User: How can a small helical binder cover a greasy patch ringed with charged side chains? That is the problem on this face of bacterial holo-[acyl-carrier-protein] synthase.

The target: MSIRGIGTDILEINRFEQVYSRWGNKFINKIFNNIEVPNLSSKKKLIENLAGKFAAKEAISKAYGTGIGSSLSFKDITIKKDRLGKPWVSMNKNNKKEKVHISISHSSNHAIAFAILESLE

The starting minibinder: MKNLTKEEKEKLKKEGIKKFKKLKKKLDDEDDKHRFQALQDVFLEDEDNELTVDDLFEIFDILSPGRRR

Predicted structure:
Amino acid sequence: MSIRGIGTDILEINRFEQVYSRWGNKFINKIFNNIEVPNLSSKKKLIENLAGKFAAKEAISKAYGTGIGSSLSFKDITIKKDRLGKPWVSMNKNNKKEKVHISISHSSNHAIAFAILESLE
Amino acid sequence: MKNLTKEEKEKLKKEGIKKFKKLKKKLDDEDDKHRFQALQDVFLEDEDNELTVDDLFEIFDILSPGRRR
Repeated sequence: MSIRGIGTDILEINRFEQVYSRWGNKFINKIFNNIEVPNLSSKKKLIENLAGKFAAKEAISKAYGTGIGSSLSFKDITIKKDRLGKPWVSMNKNNKKEKVHISISHSSNHAIAFAILESLE
Repeated sequence: MKNLTKEEKEKLKKEGIKKFKKLKKKLDDEDDKHRFQALQDVFLEDEDNELTVDDLFEIFDILSPGRRR
């Protein structure tokens, strides 16, 4: 079997902005690892970037079917970019028999993420 | 400076867990359940108690589609 699960999540960027404006790093530092938080001069672009990654982490948890918290926390998932800007996933407890694929898209006010959990056996 | 004792922090964690369990039972949407569980774990992992249970309930309300007024 090659696909073990799929998940998707959609997030309104203005709602994420409200959370950022009220709680700032108190919230961000609980969700993201340091390397995930880019040094961007534009607050709007920073919020868009982090909203996409938040949606991606939610999509991944749905693909696992367990949700964040039982065996998978937000900090166990690191969303990285390759040299071409393509997102990819590093998992703290990832095993060699599984691979997680993601795609992230933005509109002016939405971030959507899609995740596939693939069995390599 | 607002520094809670270790015993006060543990009491807040126990009270917060009870509130999370109570509200989680009222949720019937799978997306809401996933996000709510994730925020409960943020609360449990917050060793500095920078976010209250009420903060996380507000964050949940803001981020959940169809839960805003």

Advisor: It has to fit nonpolar side chains against the patch while giving nearby charges suitable partners. All structures and binding changes here are computed, with no measurement to confirm them. Each mutant is built on, and compared with, the best design so far.

User: Binder Q37, in helix 2, has no steady target contact. Which way does affinity move with Q37→D?

Advisor: Upward, in the prediction, so it carries forward. D37 only grazes target I68, which binder D41 now packs against, while binder L63 loses target L11. These shifts don't clearly explain the gain.

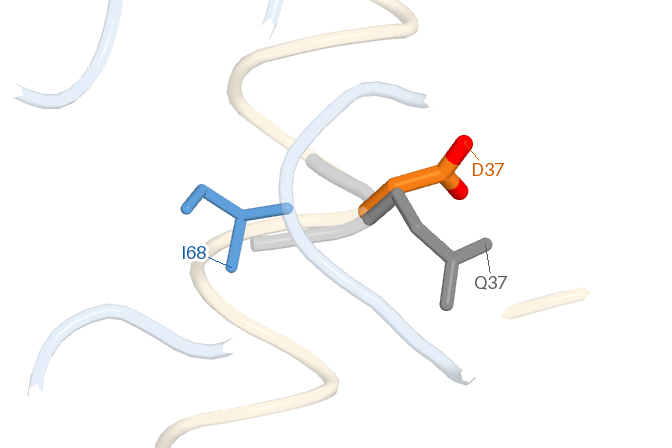
Q37→D beside target I68, with the old side chain gray, the new one orange and target residues blue. The close-ups each come from a single predicted structure, whose polar contacts are dashed; a bond that most other predictions lack is treated as absent in the text.

User: Binder I59, in helix 3, rests against target V19, W23 and F27. Is I59→Y affinity-enhancing, affinity-reducing or neutral?

Advisor: Strongly affinity-reducing, as modelled. No reliable bound arrangement emerges. Tyrosine is probably too bulky and polar for this nonpolar spot.

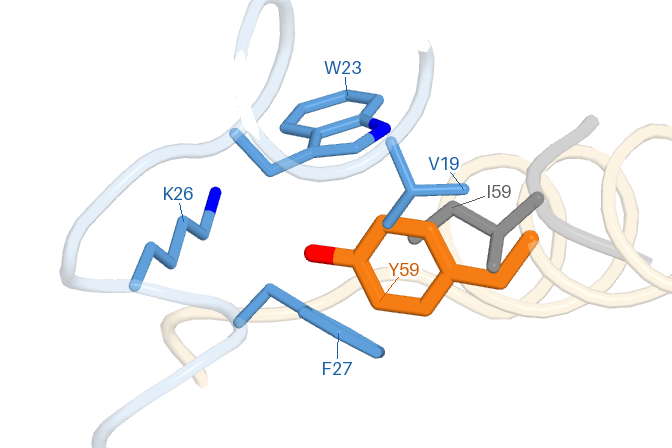
I59→Y with target V19, W23 and F27.

User: Binder R35, in helix 2, forms salt bridges with target D9 and E58. Does R35→D strengthen or weaken the complex?

Advisor: It is predicted to weaken it greatly. D35 pairs with target K62 but sits near both acids, so repulsion likely replaces attraction.

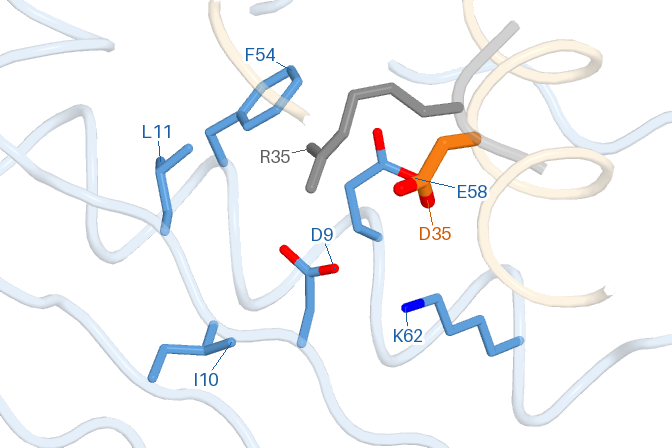
R35→D with target D9, E58 and K62.

User: Binder I62, in helix 3, lies against target R15, Q18, V19 and W23, sharing V19 and W23 with I59. Is I59→L + I62→T worth synthesizing for tighter binding?

Advisor: No, it is expected to bind worse. L59 keeps isoleucine's partners, but T62 loses target W23, and binder L63 loses target F54. Poorer nonpolar coverage may be responsible, though neither replacement is isolated.

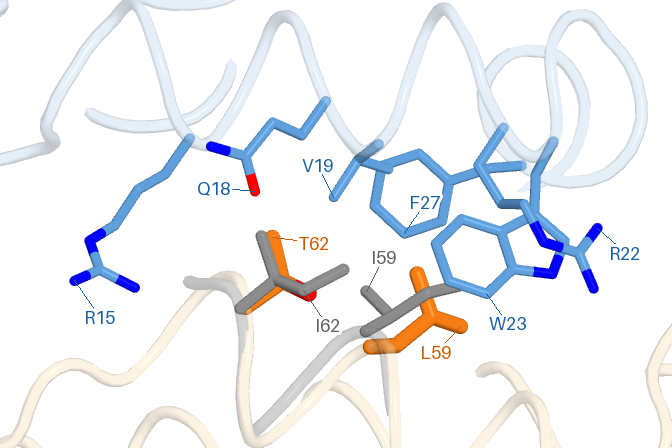
I59→L + I62→T with target R15, V19, W23 and F27.

User: Binder D41, in helix 2, touches target I68 and G69; L63, in helix 3, touches target R15, F16, V19 and F54. What would you expect from D41→E + L63→A?

Advisor: Much weaker predicted binding, with no dependable placement on the target. Alanine plausibly leaves a hollow where leucine sat, but E41 could contribute.

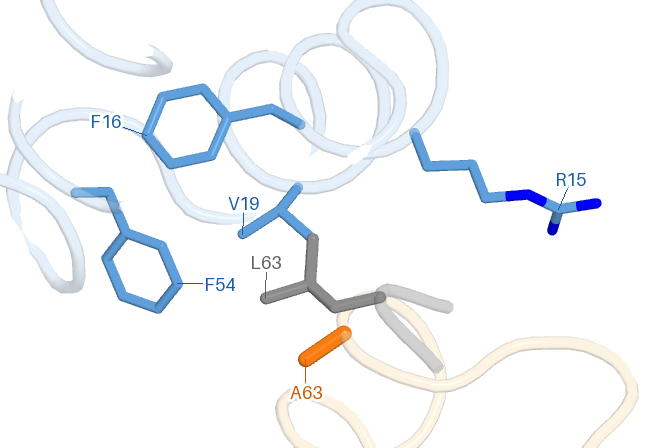
L63→A, laid onto the earlier design's pose, with target F16, V19 and F54.

User: Binder A38, in helix 2, meets target I68 and F74; L56, in helix 3, has no regular partner. Where does A38→N + L56→W take affinity?

Advisor: Upward, by computation, and both carry forward. N38 hydrogen-bonds to target E58 and S61 while keeping F74, and W56 lies against target F27 and K30. Either the polar pairing or the added packing could help.

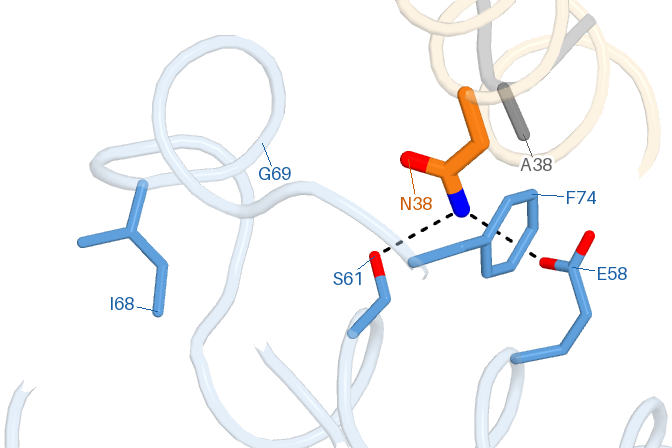
A38→N with target E58, S61 and F74.

User: In the binder's loop, D46 makes a salt bridge with target K30, and L51 leans on target W23 and K26. How would you classify D46→S + L51→A?

Advisor: Predicted to be strongly affinity-reducing. S46 hardly reaches K30, A51 has no lasting contact, and binder E50 also loses its K30 bridge. The loop probably loses both its electrostatic and nonpolar hold.

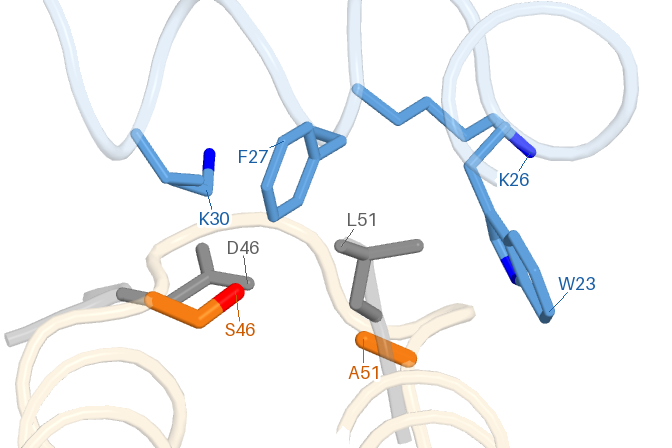
D46→S + L51→A with target W23, K26 and K30.

User: Binder L63 now packs against target F16, V19 and F54. Does L63→V strengthen or weaken the complex?

Advisor: It weakens it in the model. V63 touches target L11 instead. Valine is just as nonpolar in character but shorter, suggesting that reach matters here.

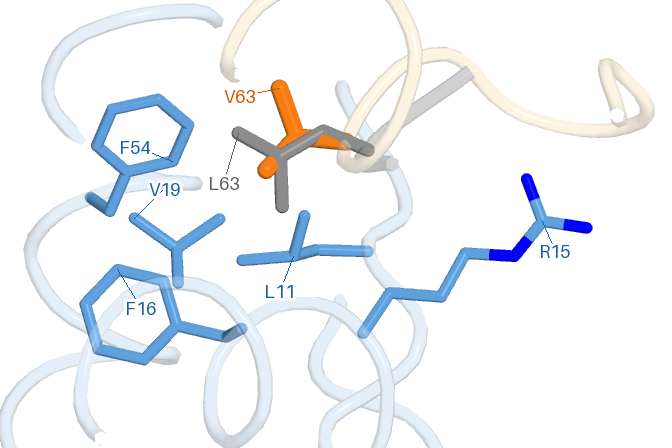
L63→V with target L11, F16, V19 and F54.

User: Binder N3, in a loop, has no steady partner; W56 covers target F27 and K30. Is N3→G + W56→Y worth making?

Advisor: Probably not; predicted binding looks unchanged, so it is set aside. G3 stays uninvolved and Y56 merely brushes K30, while binder D48 gains a salt bridge to that lysine. Tryptophan's packing seems dispensable, or its loss is offset.

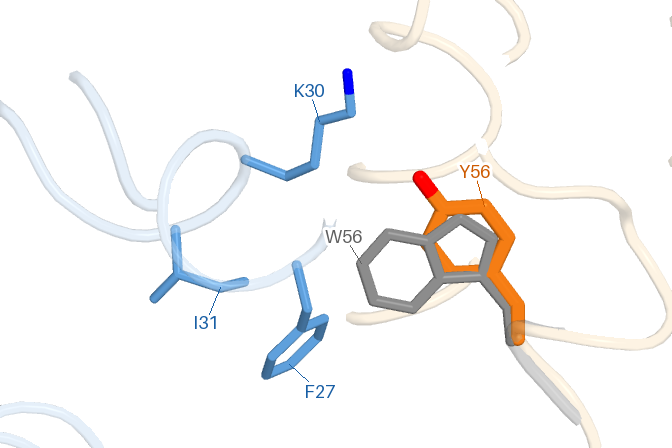
W56→Y with target F27 and K30.

User: Binder E45, in helix 2, hydrogen-bonds to target S73. Binder E58, in helix 3, pairs with target R22 and touches W23. What might E45→R + E58→Y do to binding?

Advisor: Probably nothing, the prediction says, and neither is kept. R45 rests against S73 and Y58 against W23. The lost polar bonds may be worth little, as is common near solvent.

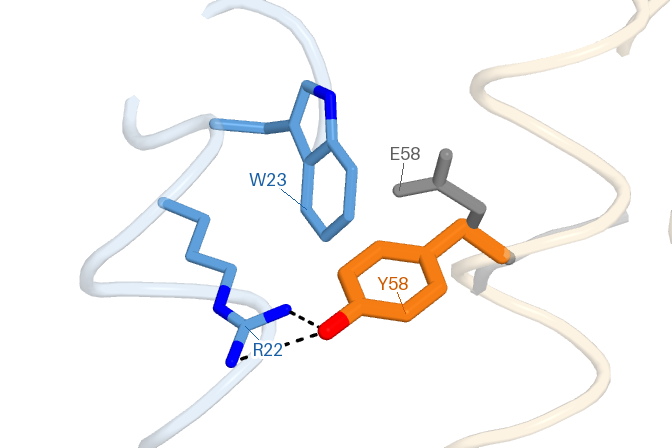
Binder E58→Y with target R22 and W23.

User: Binder D41 now skims target G69, S70 and L72, and E45 still bonds to S73. Which direction does affinity go with D41→Y + E45→S?

Advisor: Its computed value stays about level, so neither is adopted. Y41 packs against target I68, G69 and S70, while S45 loses contact. The changes may cancel, or this edge may matter little.

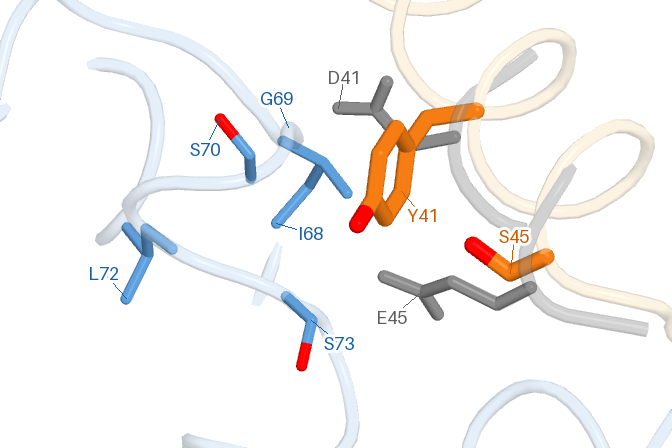
D41→Y + E45→S with target I68, G69, S70 and S73.

User: Binder loop residues D46 and E50 both form salt bridges with target K30, and E50 also touches K26. Which class fits D46→H + E50→S?

Advisor: Sharply affinity-reducing, by prediction. H46 touches K30 and hydrogen-bonds to its backbone, while S50 scarcely meets either lysine. Binder D48 picks up a K30 bridge, apparently too little to replace the original pair.

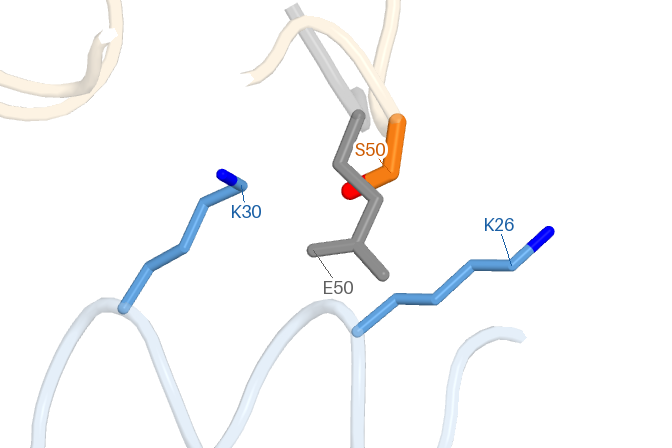
E50→S with target K26 and K30.

User: Binder H34, in helix 2, packs against and hydrogen-bonds to target S61 and K62. Binder I62 covers target R15, Q18, V19 and W23. Does H34→T + I62→Q strengthen or weaken the complex?

Advisor: The modelled complex is far weaker. T34 only grazes its partners; Q62 hydrogen-bonds to Q18 and keeps V19 but loses R15 and W23. Either loss could be responsible.

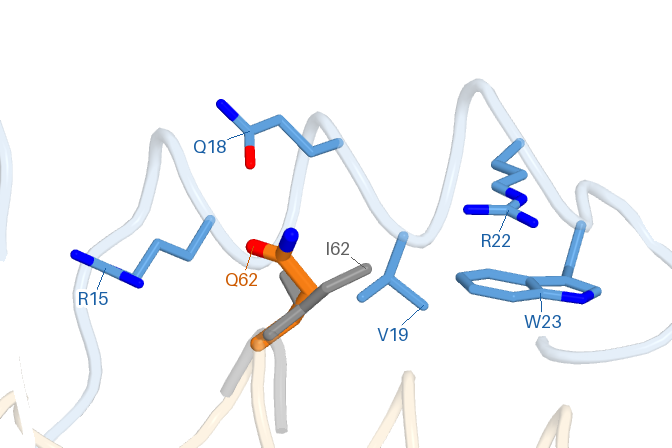
I62→Q with target R15, Q18, V19 and W23.

User: Binder I59 still sits against target V19, W23 and F27. Is I59→G worth synthesizing?

Advisor: No, it is predicted to bind far worse, with no convincing docked arrangement. Glycine removes the packing and can destabilize a helix. Taken with tyrosine, this suggests a need for a medium-sized aliphatic side chain.

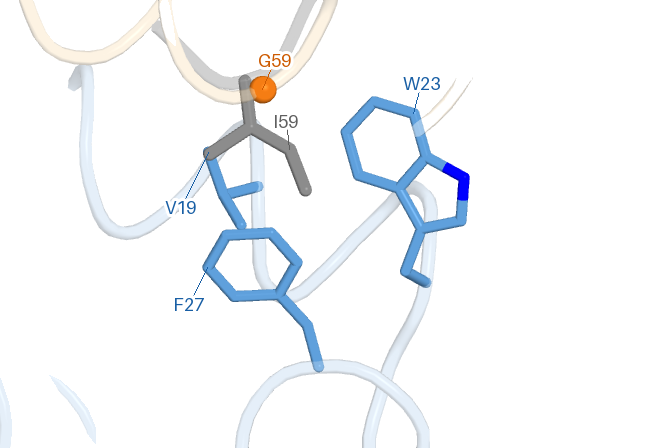
I59→G with target V19, W23 and F27.

User: Binder K24, in helix 1, has no steady partner, and D41 just skims target G69, S70 and L72. What do you expect of K24→R + D41→Q?

Advisor: Stronger predicted binding, so both carry forward. Neither new residue touches the target consistently, leaving the gain unexplained by contacts.

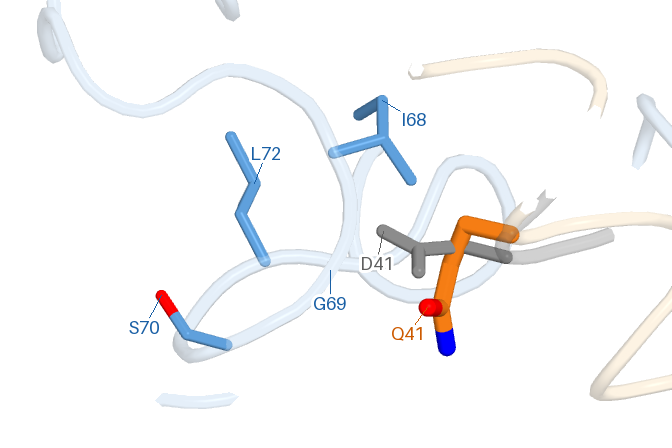
D41→Q with target G69, S70 and L72.

User: Binder D29, in a loop, has no regular contact; I62 still covers target R15, Q18, V19 and W23. How does affinity move with D29→S + I62→E?

Advisor: It is predicted to stay put, and neither is retained. S29 stays uninvolved, while E62 keeps V19 and forms a salt bridge with R15. That bridge, unavailable to threonine or glutamine, may repay the lost packing.

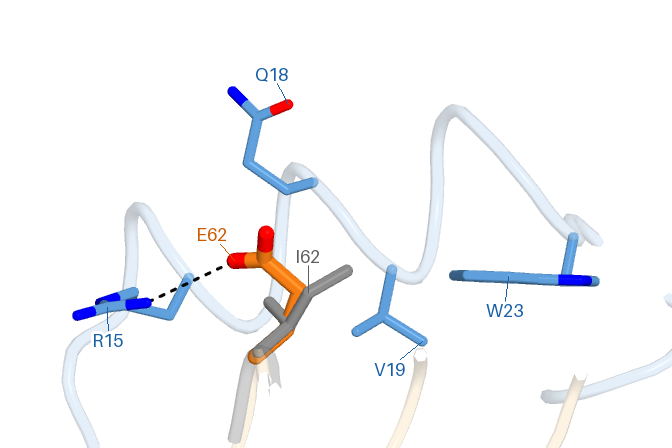
I62→E with target R15 and V19.

User: Which design comes out best, and what does this target want?

Advisor: The best carries K24→R + Q37→D + A38→N + D41→Q + L56→W, with a confidently modelled interface and far better predicted binding than the start: MKNLTKEEKEKLKKEGIKKFKKLRKKLDDEDDKHRFDNLQQVFLEDEDNELTVDDWFEIFDILSPGRRR

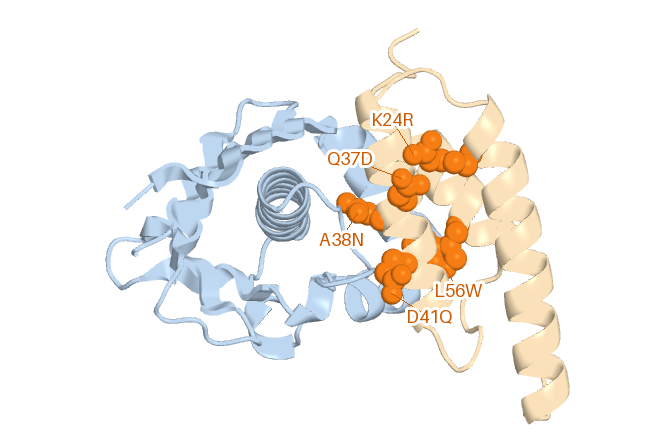
The final complex, target pale blue and binder pale orange, with changed side chains as orange spheres.

The predictions favor a fitted aliphatic core: binder I59 against target V19, W23 and F27, and binder L63 reaching target F16 and F54. Binder position 62 accepts isoleucine, or apparently glutamate paired with target R15.

Around that core, they favor complementary charges: binder R35 facing target D9 and E58, and binder D46 and E50 facing target K30. Paired replacements also support, less certainly, binder H34 and N38 as hydrogen-bonding partners near target S61, L51 against target W23, and an aromatic residue at 56. Binder positions 45 and 58 look tolerant.

The changes they disfavor are tyrosine or glycine at binder position 59, a shorter side chain at 63, an acid at 35, and stripping the loop's acids away from target K30.